# Designing a minibinder for an HTH asnC-type domain-containing protein

The surface to be covered on this HTH asnC-type domain-containing protein is a stretch of strands and neighboring loops, with aliphatic and aromatic side chains set among charged ones. The binder is a helical protein of 71 residues. All structures and outcomes here are computed predictions, not laboratory measurements.

Target sequence: MDDTDRAILRELQIDGRIPYADLGPKVGLSPSAARLRLQRLIDAKVVQVVGVTDPMTMGRQAMALLGVRIDGDPRAVADELSRHDEVVYTVLTAGGFDLFAEVVCSQPRDLLDFINDVVRPVEGVASVENFPYFGIHTHRFLWHVD

Starting binder: SSEEEREWEASMKFLIRLMYDIYLSMVAAGASEEALRRLLRAFNSVLEVALRSNSPSLRALAREMQRKLAQ

Each variant makes swaps in the template, the best binder so far, which at first is the starting design.

## Variant 1

Problem: What do E7→D, D21→N and S25→T do in helix 1?

Solution: The variant matches the template in silico and is not kept. Binder position 25 loses its hydrogen bond to target H139, while N21 now rests on that histidine and D7 reaches target L36. These conservative swaps seem to trade minor contacts.

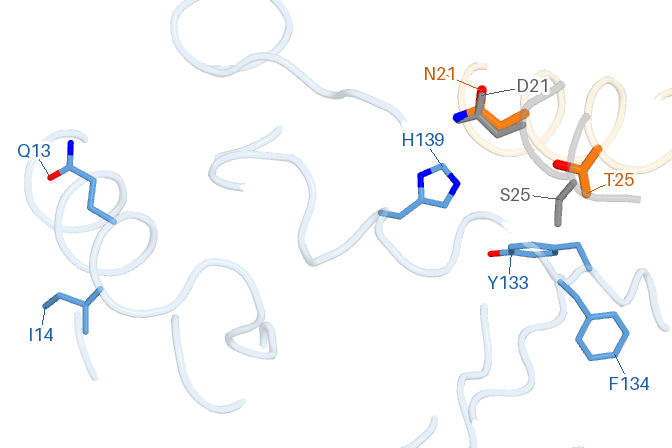
S25→T and D21→N near target Y133, F134 and H139, with old side chains gray, new ones orange and target residues blue. Here and below, any dashes link polar atoms that lie close in one sampled model; the text counts only contacts that most of the models share.

## Variant 2

Problem: How does the binder fare with A29→F in helix 1 and R38→H in helix 2?

Solution: It underperforms by a wide margin in silico. Binder F29 reaches target F134 and G135, and M26 and A31 also meet F134. However, position 38 exchanges its salt bridge with target E129 for a hydrogen bond, adding contact with F131. Histidine is shorter than arginine and mostly uncharged, which may outweigh the added packing.

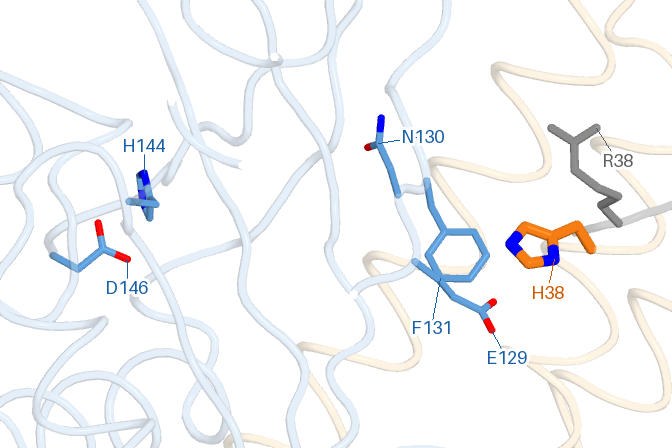
R38→H beside target E129, N130 and F131.

## Variant 3

Problem: What follows from W8→Y, I22→W and A29→H, all in helix 1?

Solution: The variant badly underperforms in silico, with no reliable placement on the target. In the template, W8 hydrogen-bonds to the backbone of target L92, I22 lies against L65 and Y133, and A29 grazes H139. Tryptophan may be too large for position 22, though any of the swaps could contribute.

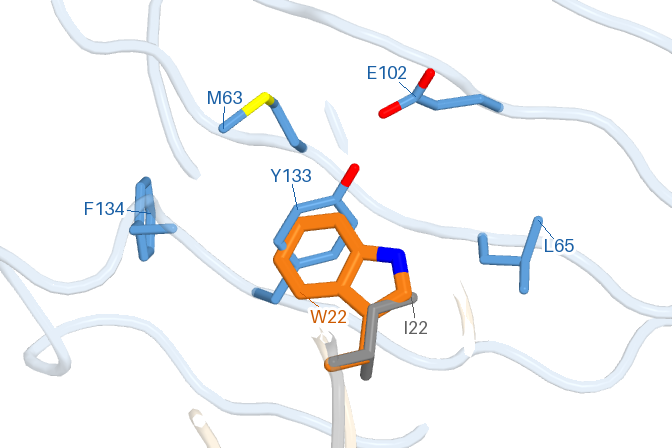
I22→W overlaid on the template's pose, near target L65, E102 and Y133.

## Variant 4

Problem: What happens when helix 2 receives R38→E and A42→P?

Solution: In silico, the pair greatly underperforms and leaves the pose uncertain. Glutamate would put a negative charge opposite target E129, arginine's former partner. Proline lacks the backbone NH that helices need, and it replaces an alanine touching target F131. Either could be damaging.

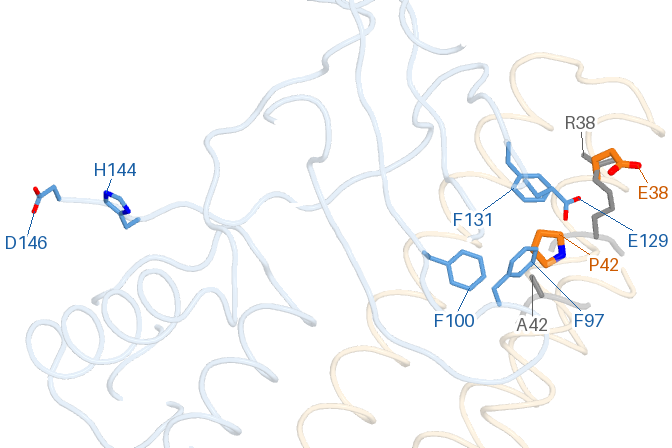
A42→P and R38→E with target F97, F100, E129 and F131.

## Variant 5

Problem: What is the effect of E7→D with I22→Q in helix 1?

Solution: This variant heavily underperforms in silico and finds no dependable pose. Binder E7 has no lasting target contact, and its swap is tolerated in variant 1. Suspicion therefore falls on Q22, which would press a polar amide against the hydrophobic surface of target L65 and Y133.

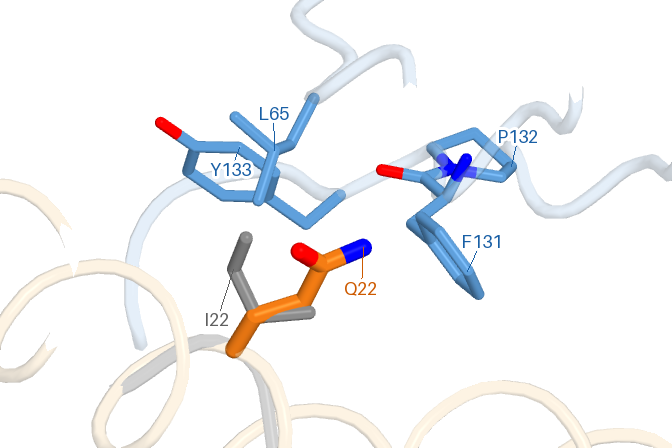
I22→Q overlaid on the template's pose, near target L65, F131 and Y133.

## Variant 6

Problem: How do S11→G and A28→E in helix 1 combine with M65→A in helix 3?

Solution: Together they outperform the template in silico, and the variant replaces it. The pose shifts. Binder G11 only brushes target Y89 and V91, giving up serine's packing and a backbone hydrogen bond, and L15 stops packing against Y89. E28 grazes target T138 instead of H139. Meanwhile, binder A65 and R17 gain contact with target W143. Smaller side chains may let the binder settle against this tryptophan, but no single swap can be credited.

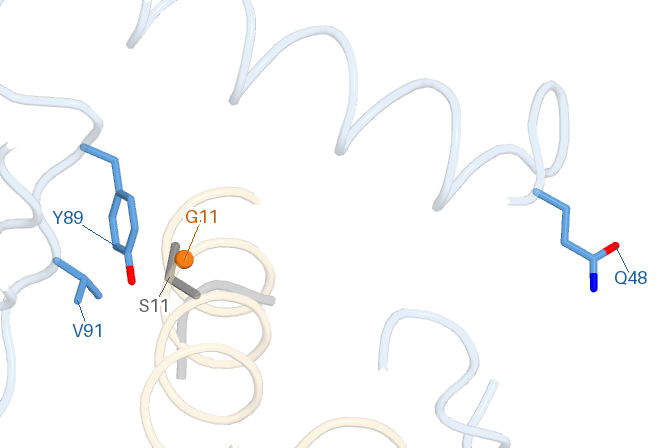
S11→G beside target Q48, Y89 and V91.

## Variant 7

Problem: What comes of F14→K and M26→Y in helix 1?

Solution: The variant outperforms in silico and becomes the template. Binder K14 keeps phenylalanine's contact with target Y89 but leaves R35 and Q39. Y26 packs against target F134, whereas methionine has no steady partner. Binder A29 and A31 join it there, and S25 hydrogen-bonds to the F134 backbone. This cluster around an aromatic pair plausibly explains the gain, although the swaps arrive together.

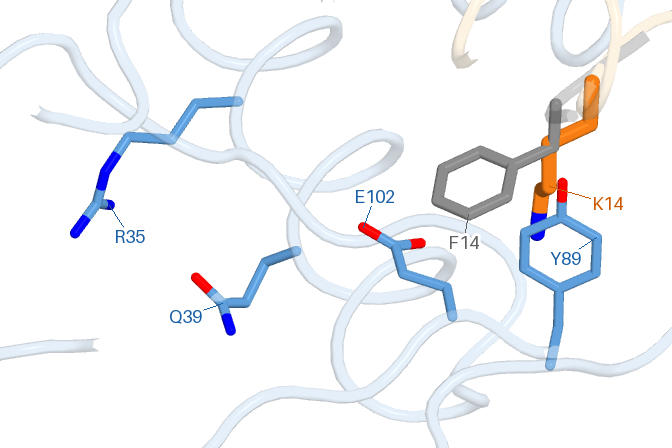
F14→K among target R35, Q39, Y89 and E102.

## Variant 8

Problem: What do L24→R, S45→E and K68→R achieve, one in each helix?

Solution: Performance is level in silico, so the template stays. Binder position 24 loses a faint touch on target F141, E45 turns a glancing contact with target G96 into a hydrogen bond to its backbone, and R68 lies on W143 as lysine does. These positions appear to accept long, charged side chains.

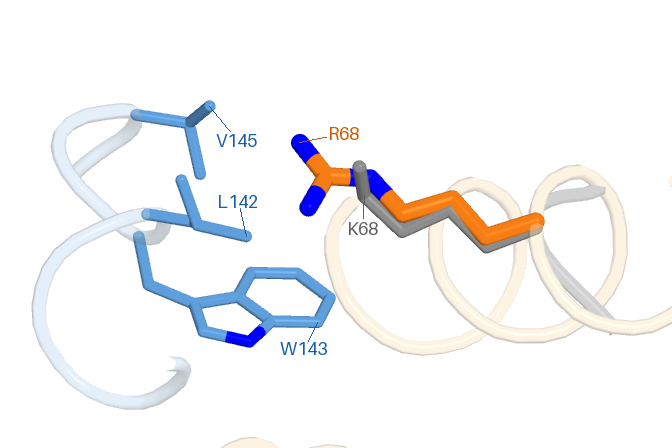
K68→R next to target L142, W143 and V145.

## Variant 9

Problem: Where do I22→V, A42→L and A65→W, spread over the three helices, leave the design?

Solution: It underperforms severely in silico. The shorter V22 keeps target Y133 but loses L65, as does binder M19. L42 adds target F100 to its contacts with F97 and F131, while binder W65 finds no steady partner. Binder Y20 and A31 leave target W143 and F134, respectively. Less bulk at 22 and more at 42 may unseat the helices.

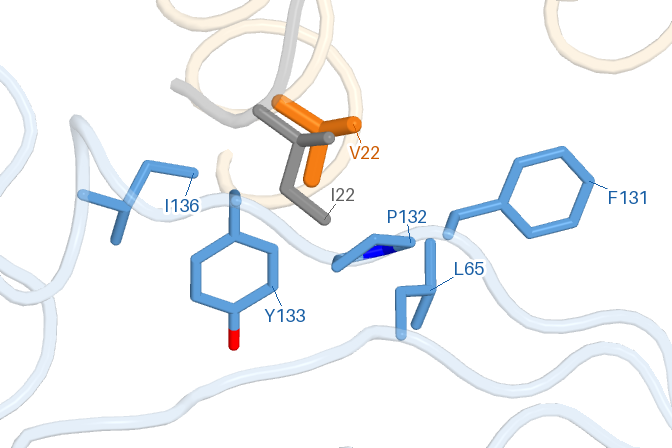
I22→V with target L65, F131 and Y133.

## Variant 10

Problem: What results from M19→P and E28→M in helix 1, plus K68→R in helix 3?

Solution: The variant strongly underperforms in silico, and its pose moves. Position 19 loses target L65 and F100. M28 leaves target H139 for L9 and Q13, and R68 leaves W143 for the backbone of target K45. Binder R17 and Y20 also lose W143. Since R68 is tolerated in variant 8, a helix-breaking proline in the central contact patch is the likeliest cause.

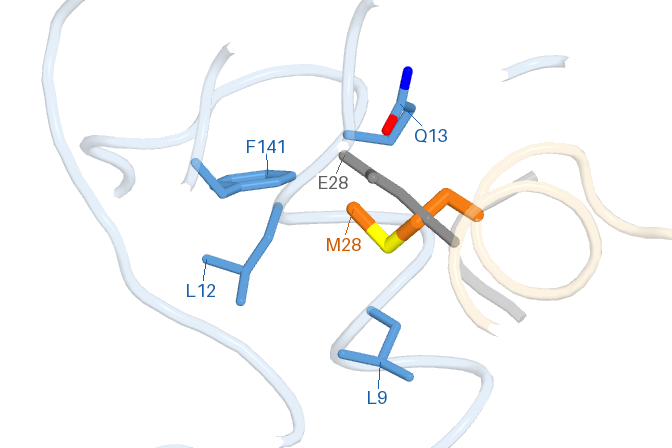
E28→M near target L9, L12 and Q13, with the template overlaid on the variant's pose.

## Variant 11

Problem: How does E28→L in helix 1 fare alongside R38→H in helix 2?

Solution: The combination underperforms in silico. Position 28 trades its hydrogen bond with target H139 for packing on L9. Position 38 again replaces the salt bridge to target E129 with a hydrogen bond. The echo of variant 2 suggests that charge matters here.

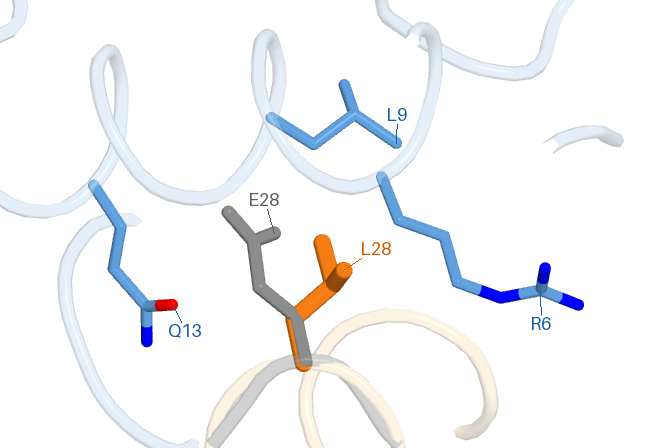
E28→L near target R6, L9 and Q13, with the template overlaid on the variant's pose.

## Variant 12

Problem: What changes with L18→I and E28→F in helix 1?

Solution: The variant ties in silico and is set aside. Binder I18 keeps target L65 and Y89 but loses E102 and Y133, while G11 gains a backbone hydrogen bond to Y89. F28 has no steady partner. The bond to target H139 thus looks dispensable, which points further toward H38 in variant 11.

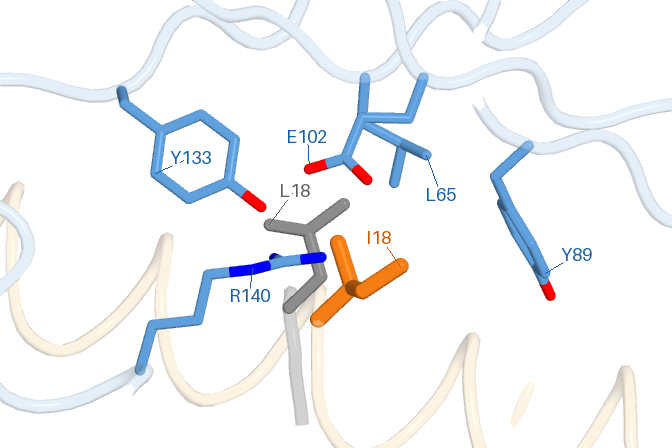
L18→I among target L65, Y89, E102 and Y133.

## Variant 13

Problem: What do R17→N and S25→Y do in helix 1?

Solution: They sharply underperform in silico, yielding no trustworthy pose. The template's R17 lies on target W143, and its S25 hydrogen-bonds to the backbone of F134. Asparagine may be too short for the first role and tyrosine too bulky for the second, though their effects cannot be separated.

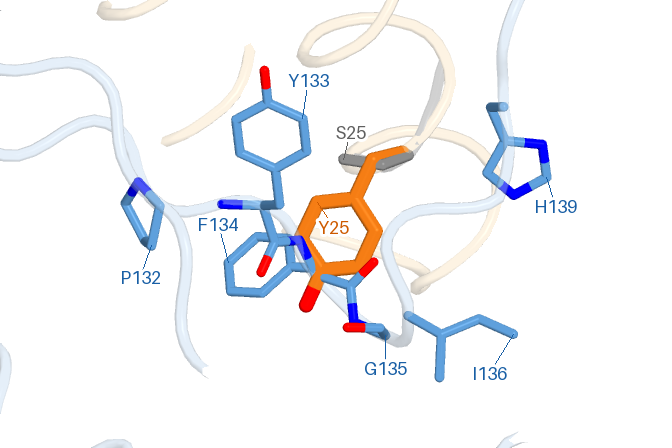
S25→Y overlaid on the template's pose, near target Y133, F134 and H139.

## Variant 14

Problem: What is the outcome of A29→I in helix 1 with R38→K in helix 2?

Solution: The variant holds even in silico, leaving the template in place. Binder positions 25, 29 and 31 lose their contacts with target F134, apparently at little cost. K38 packs against target E129 without a salt bridge. Lysine remains positive, unlike glutamate and most histidines, so a nearby complementary charge may suffice.

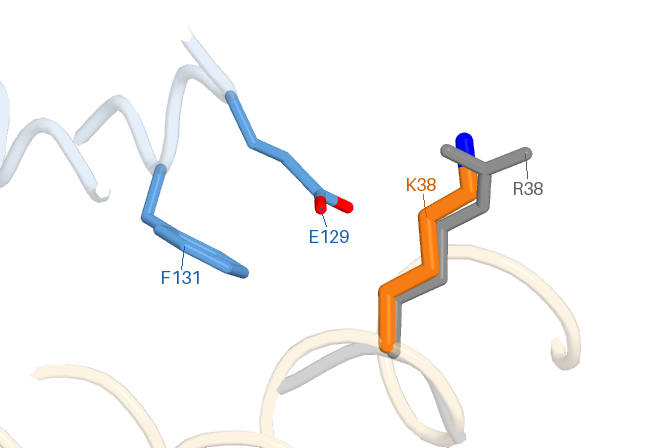
R38→K beside target E129 and F131, with the template overlaid on the variant's pose.

## Variant 15

Problem: What happens when K14→F in helix 1 and A65→M in helix 3 restore the starting residues?

Solution: In silico the variant is on a par with the template, which is retained. The pose shifts, and binder F14 touches target V50 as well as Y89. M65 has no steady partner, and binder R17, Y20 and L61 lose target W143. Neither K14 nor those tryptophan contacts seem essential, hinting that Y26 matters more in variant 7.

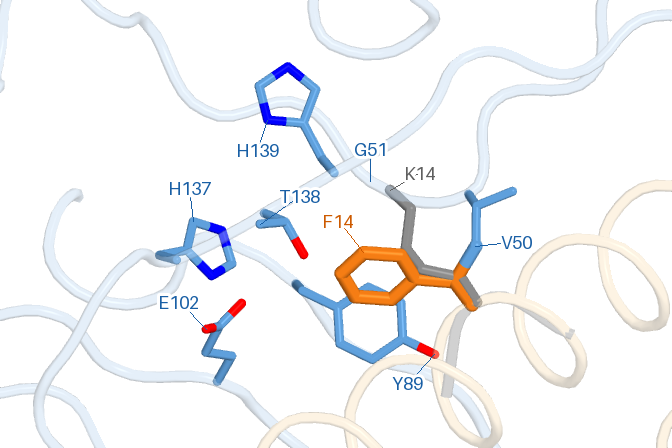
K14→F near target V50, Y89 and E102, with the template overlaid on the variant's pose.

## Variant 16

Problem: How does helix 1 respond to L18→W and Y20→F?

Solution: The design underperforms dramatically in silico. Binder W18 keeps leucine's contacts with target L65, Y89, E102 and Y133, and adds a hydrogen bond to Y133. E28 gains target H137, while F20 loses W143 and A31 loses F134. The contacts do not readily explain so large a drop, though crowding by tryptophan is possible.

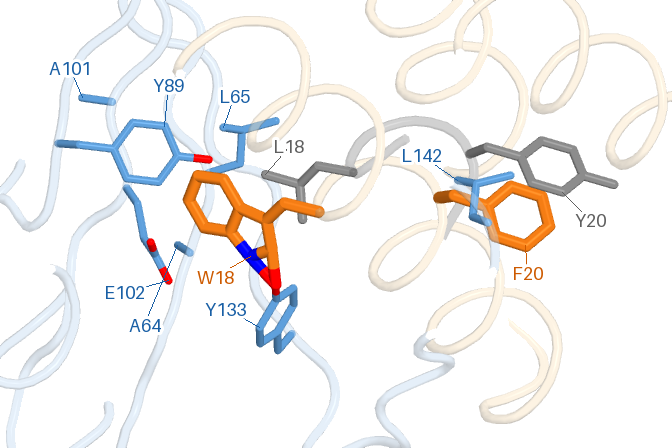
L18→W and Y20→F with target L65, Y89, E102, Y133 and L142.

## Variant 17

Problem: What follows from L15→F and Y26→N in helix 1?

Solution: This variant drastically underperforms in silico, with no credible pose. The template's L15 nestles among target L65, V91 and F100, with a backbone hydrogen bond to Y89, and a rigid ring may not fit there. Asparagine at 26 also removes the aromatic partner of target F134. Either swap could be responsible.

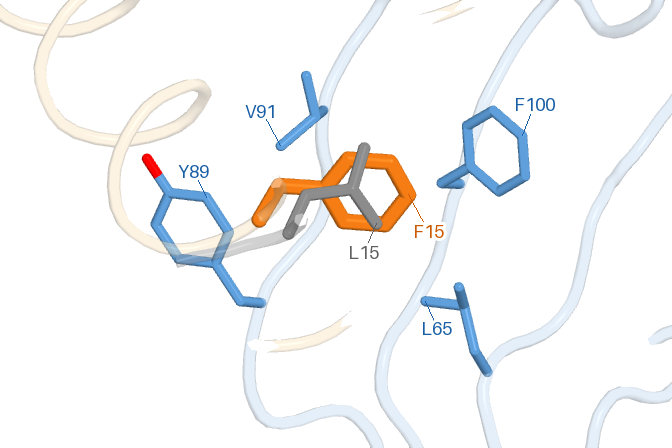
L15→F among target L65, Y89, V91 and F100.

## What the target wants

The best design is variant 7, carrying S11→G, F14→K, M26→Y, A28→E and M65→A. It outperforms the starting binder in silico, and its interface is predicted with confidence.

Final binder: SSEEEREWEAGMKKLIRLMYDIYLSYVEAGASEEALRRLLRAFNSVLEVALRSNSPSLRALAREAQRKLAQ

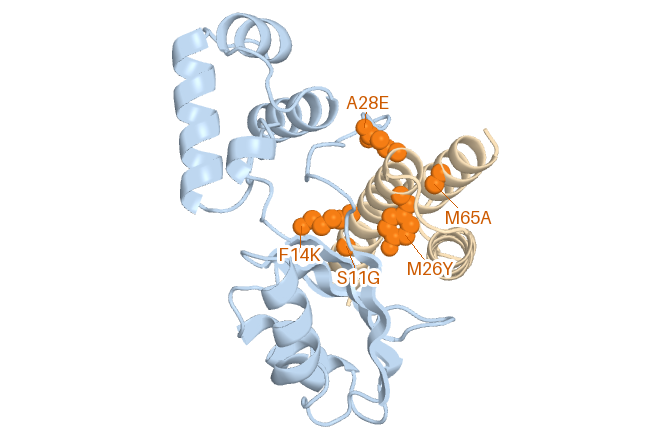
The final complex, with the target pale blue, the binder pale orange and side chains that differ from the start as orange spheres.

The predictions favor medium-sized hydrophobic side chains at binder positions 15, 18, 19 and 22, covering target L65, Y89, V91, F100 and Y133. Isoleucine is tolerated at 18, but every variant that replaces I22 falls far behind. Binder W8 and M12 extend this patch to target L92 and V91, while L39, A42 and V46 cover F131, F97 and F100.

Around that core, the predictions favor arginine or lysine at binder position 38, facing target E129, and tyrosine at 26, against target F134, with a small residue at 25. Binder positions 14 and 28 are more permissive, and the contacts with target W143 appear optional.

Because the swaps come in groups, the cautions are inferences: avoid proline within the contacting helices, larger rings in the core, a polar residue at 22 and loss of the positive charge at 38. Extra contacts alone do not ensure better predicted binding.